The target was a TauD/TfdA-like domain-containing protein from Pleosporineae, possibly a single domain of the full protein.

Target sequence: MRGQIINGAPFRTITVKQLHPTFAAEVMGADFTNMSDEQLDDIKQAMAKYNVLVFRKAGLSDEEHVEFSRKLGELHDLKLHVKKHRFKHFELFDVGNIDDDGKPFAVDSPRTLFGKDSLAAWDDLDEDLKQDLLERDLVGAHSFLQLRKKGAPEYFADVDPYSQPMARHRLVSTHEASGRKTLYVGNYLHHVETADGTPLPEEENAALMKKLIGHVTRPENVLRLEWYDNGDMIAWDNVSTVHRATGGSYEGKFTGDMRRTTVKDDSPESWGLNSTEEVSESDNVNLKSLNFFKK

Starting minibinder, 82 residues: MKTPDEAVDETMKILSKLMGGEPFFSPYEVYDLLKESLKDETLSDEEVKKVAVAVVVKLAKIIQKLIQHPPKIIIMLNEKKN

The two are predicted to dock like this:
């Protein structure tokens, strides 16, 4: 009964413990050294059902981490973007608070992740609002820079926030793995547009954004996860969930030797309403600074 | 003694590694990081604010690209925890 029983019945080779009323599960029984085809299928089915999988004390080697990730799809890598890399494998993004010499930064590693269930967010949305979003085919335009300028205008007086293109994604789309609809309200939502790219009128936009942001951030839609143990592994479906880490502290107590793989989304819908040509030109900033500054 | 450009480069090294989720680096958080991590009093408060803005602008270019074409699955592993 303890942690395995309630959710173990549908899977033959693993047991699961659901972590939140709508999503996320801890998985027990995975063999990452020599995973059978049946177990891989169970894990893929669990991923489609729960969208966030937590493997406590999984303890994967770097090679096992990359090999497991590659079973889920093609990986991004840093081989053409970095000159110095702490890990042998360029598919591993170094996302901890440890510098190239093995010393922790002054800022502690984040200990908490927050996740939001975009599938449940759609299912639970007011029916009139669902119909409006579908009928108008509304688009969320996202901008990290615009949001930062709005929150600290005195810092950004001399910065043109329109110097970077928006990230445009439909508010409603279909999650391929589950066949369910998502309500995508990203962390950097700036405004809402009609499908032709016209921003909604300012007053309507503000009211709608307040409704959407309030809805997706409701406590019952939010999962809180902590990094408890060495070797913990968390797999996020980045289409059906939105997540963020908390900020760190400066106590010098929390070292995170963290690495991340990222599985490419090769679907046409992954580009949203963003031009592949415009995104490629924006890539002149490119990914080579993700782990360190490029010369 | 650090120049503002050197402070930007050093701060970007730190922040590019702390992207375990969608980051919420405000310029106030970058300012605090500069004061706590670099512990270099050669930059005035105004220079530290300018460095914080330059860092946020550089991060924004990277993040904006990632949210224009996000990955499908992210798999994170923590080898060590204090």
């Amino acid at each position: 009964m303890r942690g395995q029983i309630i959710n173990g019945a549908p899977f033959r080779t693993i047991t699961v413990k659901q972590l939140h009323p709508t999503f996320a599960a801890e998985v027990m029984g995975a063999d990452f050294t020599n995973m059978s085809d049946e177990q891989l299928d169970d894990i893929k089915q669990a991923m489609a059902k729960y969208n966030v999988l937590v493997f406590r004390k999984a303890g994967l080697s770097d090679e096992e981490h990359v090999e497991f990730s590659r079973k889920l799809g093609e990986l991004h890598d840093l081989k053409l973007h970095v000159k110095k890399h702490r890990f042998k494998h360029f598919e591993l993004f170094d996302v901890g608070n440890i510098d190239d010499d093995g010393k922790p930064f002054a800022v502690d590693s984040p200990r908490t992740l927050f996740g939001k269930d975009s599938l449940a967010a759609w299912d639970d949305l007011d029916e009139d609002l669902k119909q409006d979003l579908l009928e108008r085919d509304l688009v969320g335009a996202h901008s990290f820079l615009q949001l930062r300028k709005k929150g600290a205008p005195e810092y950004f007086a001399d910065v043109d926030p329109y110097s970077q293109p928006m990230a445009r994604h439909r508010l409603v789309s279909t999650h391929e793995a589950s066949g369910r609809k998502t309500l995508y309200v990203g962390n950097y939502l700036h405004h809402v547009e009609t499908a032709d790219g016209t921003p909604l009128p300012e007053e309507e936009n503000a009211a709608l954004m307040k409704k959407l942001i309030g809805h997706v951030t409701r406590p019952e839609n939010v999962l809180r996860l902590e990094w408890y143990d060495n070797g913990d592994m968390i797999a996020w479906d980045n289409v059906s969930t939105v997540h963020r880490a908390t900020g760190g502290s400066y106590e010098g107590k929390f070292t995170g030797d963290m690495r991340r793989t990222t599985v490419k989304d090769d679907s046409p819908e992954s580009w949203g309403l963003n031009s592949t040509e415009e995104v490629s030109e924006s890539d002149n900033v490119n990914l080579k600074s993700l782990n360190f500054f490029k010369k | 003694m650090k120049t503002p450009d050197e402070a930007v480069d050093e701060t970007m090294k730190i922040l590019s590694k702390l992207m375990g989720g969608e980051p919420f680096f405000s310029p106030y958080e970058v300012y605090d990081l500069l004061k706590e991590s670099l512990k270099d009093e050669t930059l005035s408060d105004e220079e530290v604010k300018k460095v914080a803005v330059a860092v946020v602008v550089k991060l924004a270019k990277i993040i904006q690209k990632l949210i224009q074409h996000p990955p499908k699955i992210i798999i994170m592993l923590n080898e060590k925890k204090n």

The site included a hydrophobic patch around the target's F144, Y155 and F156, and the target strands bearing I234–W236 and R259–V263. In the starting design, the binder's third helix lay on the patch, while its strand, K72–N78, made backbone hydrogen bonds with both target strands. All structures and changes in binding described here came from computation, not experiment. Each trial altered the parent sequence, meaning the best design up to that point.

Trial 1 made the swap K58E in the third helix, where the lysine only grazed the target's V285. The change was predicted to be neutral, and the parent sequence stayed. The glutamate rested against the target's L290 but formed no salt bridge, which may explain why reversing the charge did little on its own.

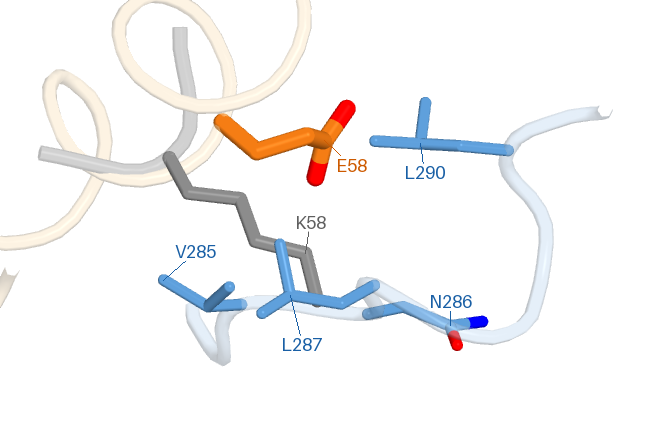
K58E near the target's V285, L287 and L290, with the old binder overlaid on the new pose, the old side chain gray, the new one orange and target residues blue. Here and below, any dashes link polar atoms that lie close in one sampled model; the text goes by what most predictions agree on, which may be fewer bonds.

Trial 2 put M76N into the binder's strand, where methionine lay against the target's W227, W236 and R260. In silico, it matched the parent sequence and was not kept. Asparagine traded W236 for the target's M258 and retained the backbone bond to I234, suggesting that strand pairing mattered more here than a hydrophobic side chain.

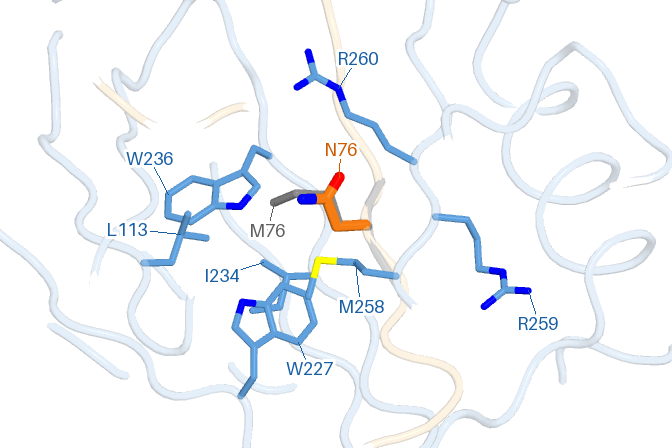
M76N among the target's W227, I234, W236, M258 and R260.

Trial 3 combined I62L in the third helix with K81Q in the tail. The isoleucine had brushed the target's V285, and the lysine its D229, N230 and T255. The pair made no appreciable predicted difference and was dropped. L62 had no stable contact, while Q81 hydrogen-bonded to the target backbone at W227 and Y228. Such bonds near a chain end may barely repay the cost of displacing water.

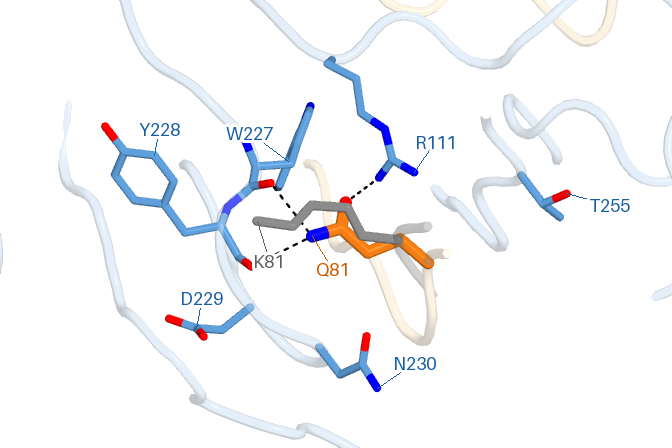
K81Q beside the target's W227, Y228, D229 and N230.

Trial 4 paired I62L, at that same lightly engaged position, with E22Q in the loop after the first helix, where glutamate leaned on the target's Y188. The result was predicted to be neutral, leaving the parent sequence in place. Neither new residue held a firm contact, so the glutamate's touch on Y188 seemed to be worth little in this pose.

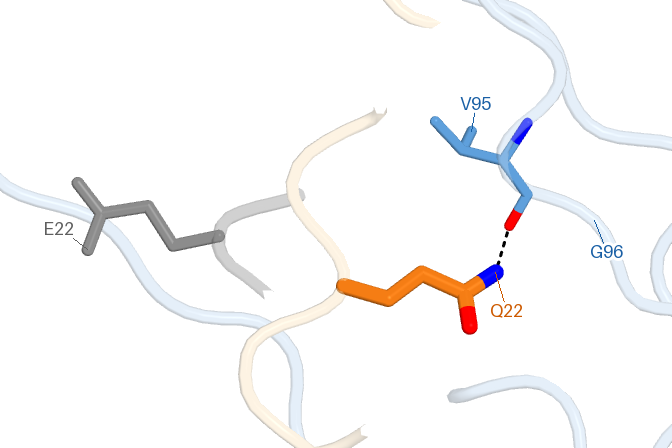
E22Q with the target's V95 and G96, the old binder overlaid on the new pose.

Trial 5 joined Y31K in the second helix to K58E. The old residues had only skimmed the target, Y31 at Y155 and K58 at V285. This design outperformed the parent sequence in silico by a wide margin and replaced it. E58 lay against the target's L290, and K31 came just within reach of its D99. The pose shifted: the binder's I14 moved from the target's F105 to Y155, M12 took up F105, and the backbone of L18 bonded to the target's R148. Since K58E alone had been neutral, Y31K appeared necessary, though whether it sufficed was untested. The benefit probably came from the rearrangement more than from any contact of the lysine itself.

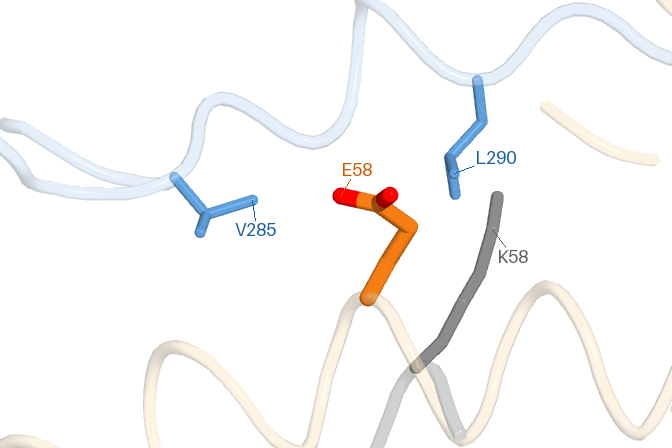
K58E next to the target's V285 and L290.

Trial 6 introduced K31P and I74T. The lysine had been marginally in touch with the target's D99, while the strand isoleucine sat against its N238, H243 and R260. The combination was predicted to be deleterious and was discarded. P31 met the target's Y155 and F156, and T74 hydrogen-bonded to N238, but the pose moved again and undid the new contacts of the binder's M12, I14 and L18. Proline may have distorted the second helix, or threonine offered too little hydrophobic surface; the trial could not separate the two.

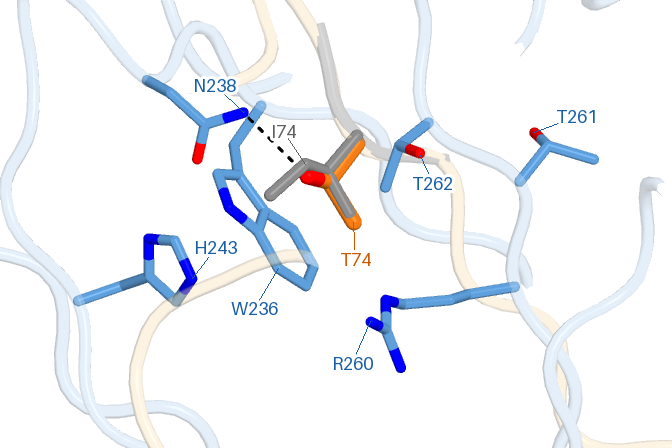
I74T among the target's W236, N238, H243, R260 and T262.

Trial 7 tested V55A in the third helix and E79S just past the strand, whose side chains had touched the target's F292 and N230, respectively. It ran level with the parent sequence in silico and was set aside. Alanine found the target's F293, and serine kept the backbone bond to its D257, so neither larger side chain appeared essential.

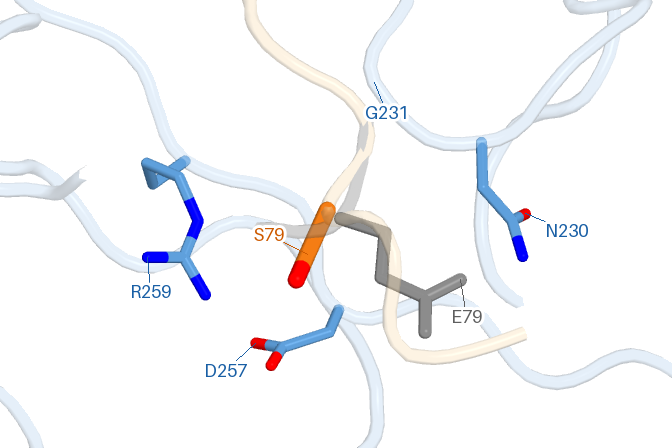
E79S near the target's N230, G231, D257 and R259.

Trial 8 brought together E29S and K81I. In the second helix, E29 had contacted the target's V82 and bonded to the backbone of K83 and K84, whereas K81 had no regular partner. The predicted effect was neutral, and neither swap was retained. Serine preserved the V82 contact and the K84 bond, perhaps enough to substitute for glutamate. Isoleucine settled against the target's R111, W227 and D229, but extra tail contacts again brought no evident return.

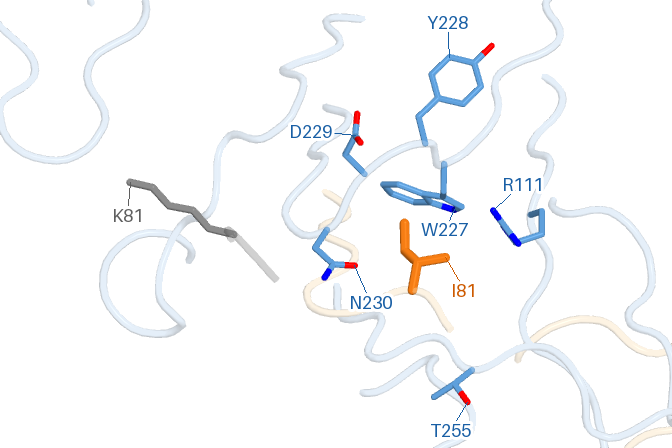
K81I with the target's R111, W227, D229 and N230, the old binder overlaid on the new pose.

Trial 9 made the single swap G20E in the loop after the first helix, where glycine had scarcely reached the target's R148. It was predicted to be beneficial and entered the parent sequence. The backbone of E20 hydrogen-bonded to R148, and the binder's nearby E22 gained a salt bridge with that arginine. Binder residues P23 and F24 also engaged the target's R260. Replacing a flexible glycine probably steadied the loop in a shape that suited both arginines.

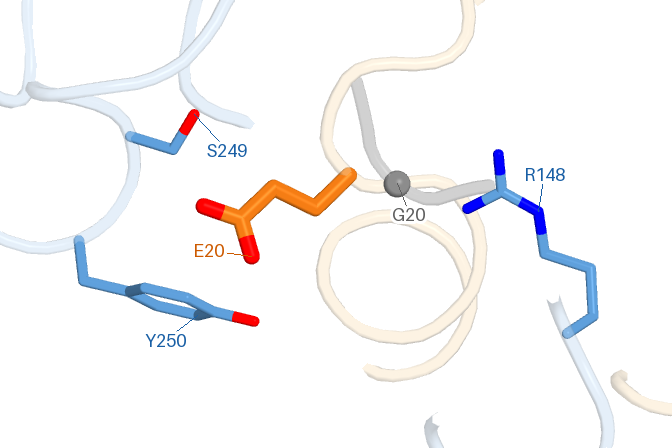
G20E beside the target's R148, S249 and Y250.

Trial 10 placed E41F in the loop between the second and third helices, where glutamate rested on the target's F293. Computed binding was essentially unchanged, so the swap was left out. Phenylalanine touched F293 and the target's K294. An aromatic pair can be favorable, but this one involved the end of the target chain, which may have been too mobile to reward it.

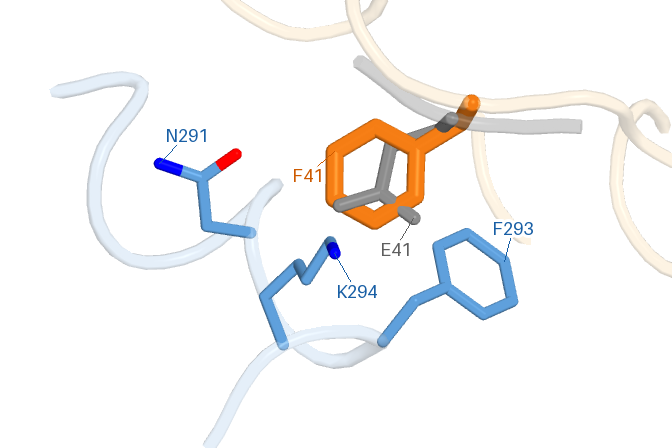
E41F near the target's N291, F293 and K294.

Trial 11 reversed a charge in the second helix with D32K, at a position in glancing contact with the target's V82, K83 and K84. The variant neither outperformed nor underperformed in silico and was not adopted. Lysine formed a salt bridge with the target's D100, but ion pairs exposed to water often contribute little, as may have happened here.

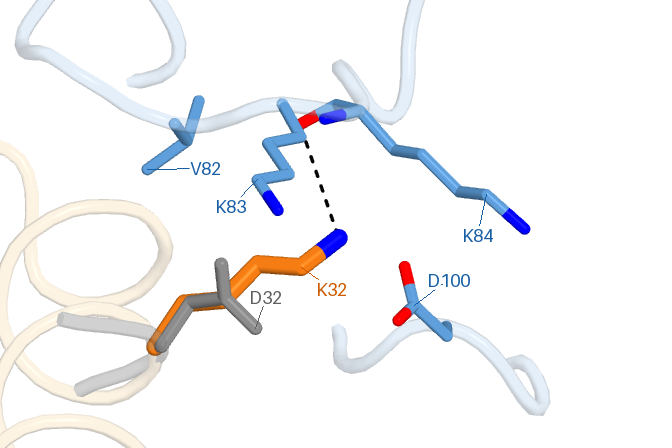
D32K with the target's V82, K83, K84 and D100.

Trial 12 combined I63L in the third helix with L77Y in the strand. I63 had pressed on the target's F144, and L77 on its L60, M233 and R259. The design underperformed in silico and was rejected. L63 still met F144, while tyrosine added contacts with the target's G59, G231 and D232 and a bond to the L60 backbone. Elsewhere, the binder's P23 and F24 lost the target's R260. The bulkier ring may have strained the fit, although the altered branching at position 63 could also have been responsible.

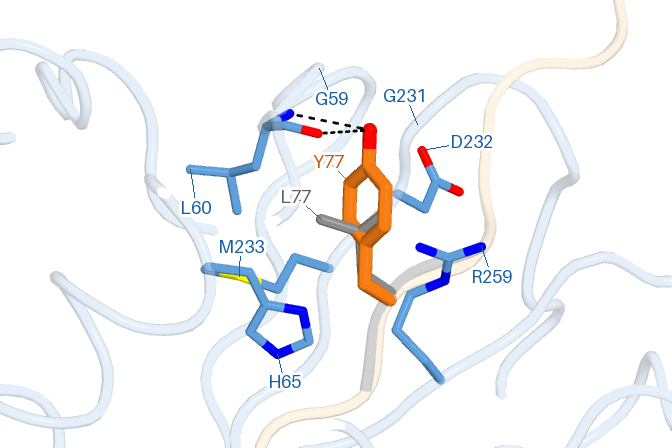
L77Y among the target's G59, L60, D232, M233 and R259.

Trial 13 made two strand swaps, K72N and L77N. The lysine had lain against the target's D265, and the leucine against L60, M233 and R259. Together they were predicted to be neutral, and the parent sequence stood. N72 kept the D265 contact, N77 touched the target's H65 and M233, and both preserved their backbone bonds. This again suggested that the strand relied heavily on its main chain.

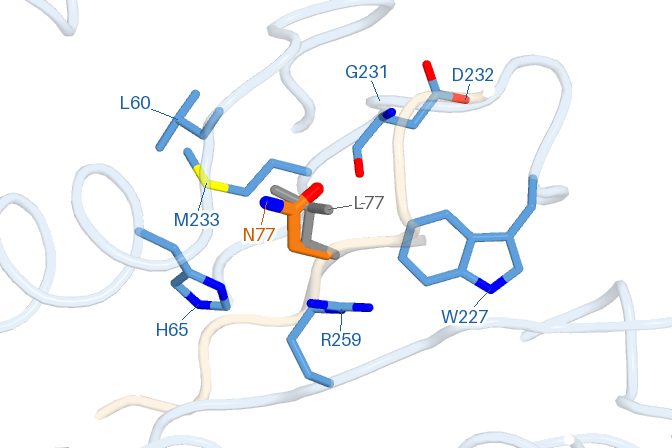
L77N among the target's L60, H65, M233 and R259.

Trial 14 applied L59S to the third helix, where leucine was seated against the target's V285. The prediction was deleterious, so leucine stayed. Serine gave up V285 and only grazed the target's L287, while the binder's E20, P23 and F24 lost contacts with R148 or R260. A small polar residue probably removed hydrophobic support, with effects that spread to the loop.

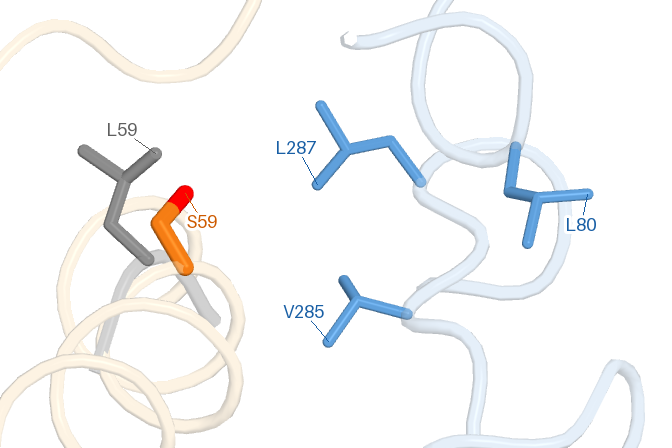
L59S near the target's L80, V285 and L287.

Trial 15 coupled I67L with K81N. Late in the third helix, I67 had nestled against the target's F144, A167 and Y188, while K81 lay near the similarly charged R86 of the target. The variant tied with the parent sequence in silico and was not carried forward. Leucine kept F144 and Y188, and the backbone of N81 bonded to the target's N230. The salt bridge from the binder's E22 to R148 disappeared, so it was either dispensable or offset, perhaps by reduced repulsion at the tail.

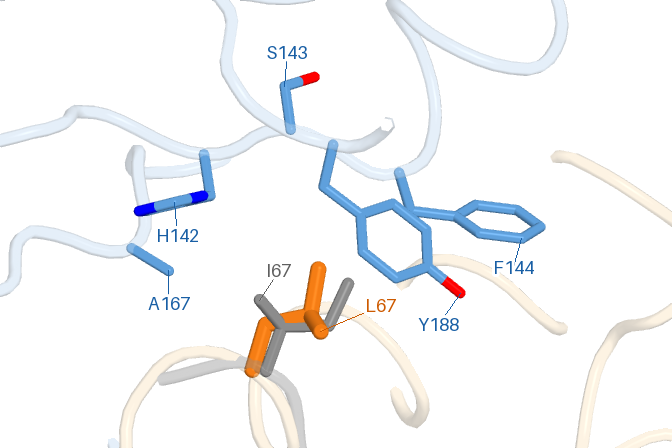
I67L beside the target's F144, A167 and Y188.

Trial 16 made the loop swaps E22Q and L43Y. In this parent sequence, E22 touched the target's F144, paired with R148 and hydrogen-bonded to Y188, while L43 lay on the target's F293. The design underperformed severely in silico and was dropped. Y43 still reached F293, but Q22 retained only a faint contact with the target's R244. The pose shifted, separating the binder's I14 from Y155 and L18 from R148. E22Q had been tolerated in trial 4, when the glutamate had little to do, so losing its later network was a plausible cause. A contribution from L43Y could not be excluded.

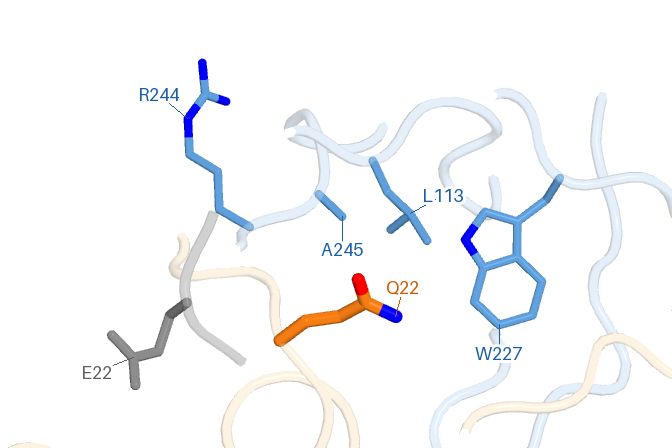
E22Q with the target's L113, W227, R244 and A245, the old binder overlaid on the new pose.

The best design overall came from trial 9 and carried G20E, Y31K and K58E. It far outperformed the starting design in silico, and its interface was predicted with confidence.

Final sequence: MKTPDEAVDETMKILSKLMEGEPFFSPYEVKDLLKESLKDETLSDEEVKKVAVAVVVELAKIIQKLIQHPPKIIIMLNEKKN

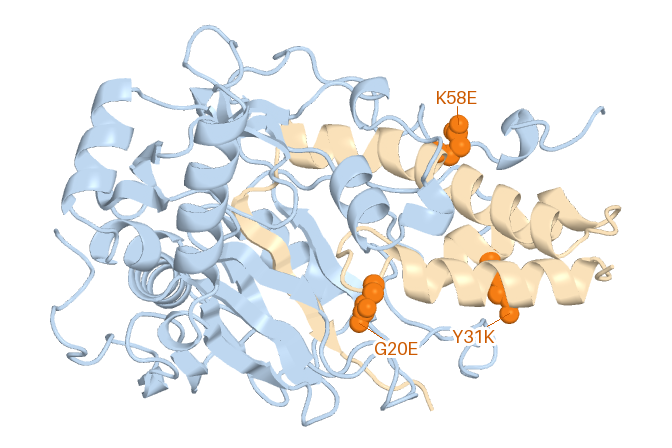
The whole final complex, with the target pale blue, the binder pale orange and the side chains changed by G20E, Y31K and K58E as orange spheres.

The predictions favored a binder whose strand, residues 72–78, paired with the target backbone, with I73 and I75 supplying hydrophobic contacts. They also favored a nonpolar face on the third helix: V53, V56, A60, I63 and I67 covered the region around the target's F144 and F156, alongside backbone-directed hydrogen bonds from the binder's Q64 and Q68. Most of these positions were never varied, so their roles rested on the models alone. The direct evidence for a sizable hydrophobic side chain was at binder position 59, opposite the target's V285.

Elsewhere on the binder, the predictions favored glutamate over glycine at 20, lysine at 31 together with glutamate at 58, and probably glutamate at 22, facing the target's R148 and Y188. Added contacts at 32, 41 and 81 brought no predicted gain. The swaps to avoid were L59S and the pairs K31P with I74T, I63L with L77Y, and E22Q with L43Y. Each cost contacts between binder residues 18–24 and the target's R148 or R260, suggesting that keeping this segment seated mattered more than adding contacts at the swapped position.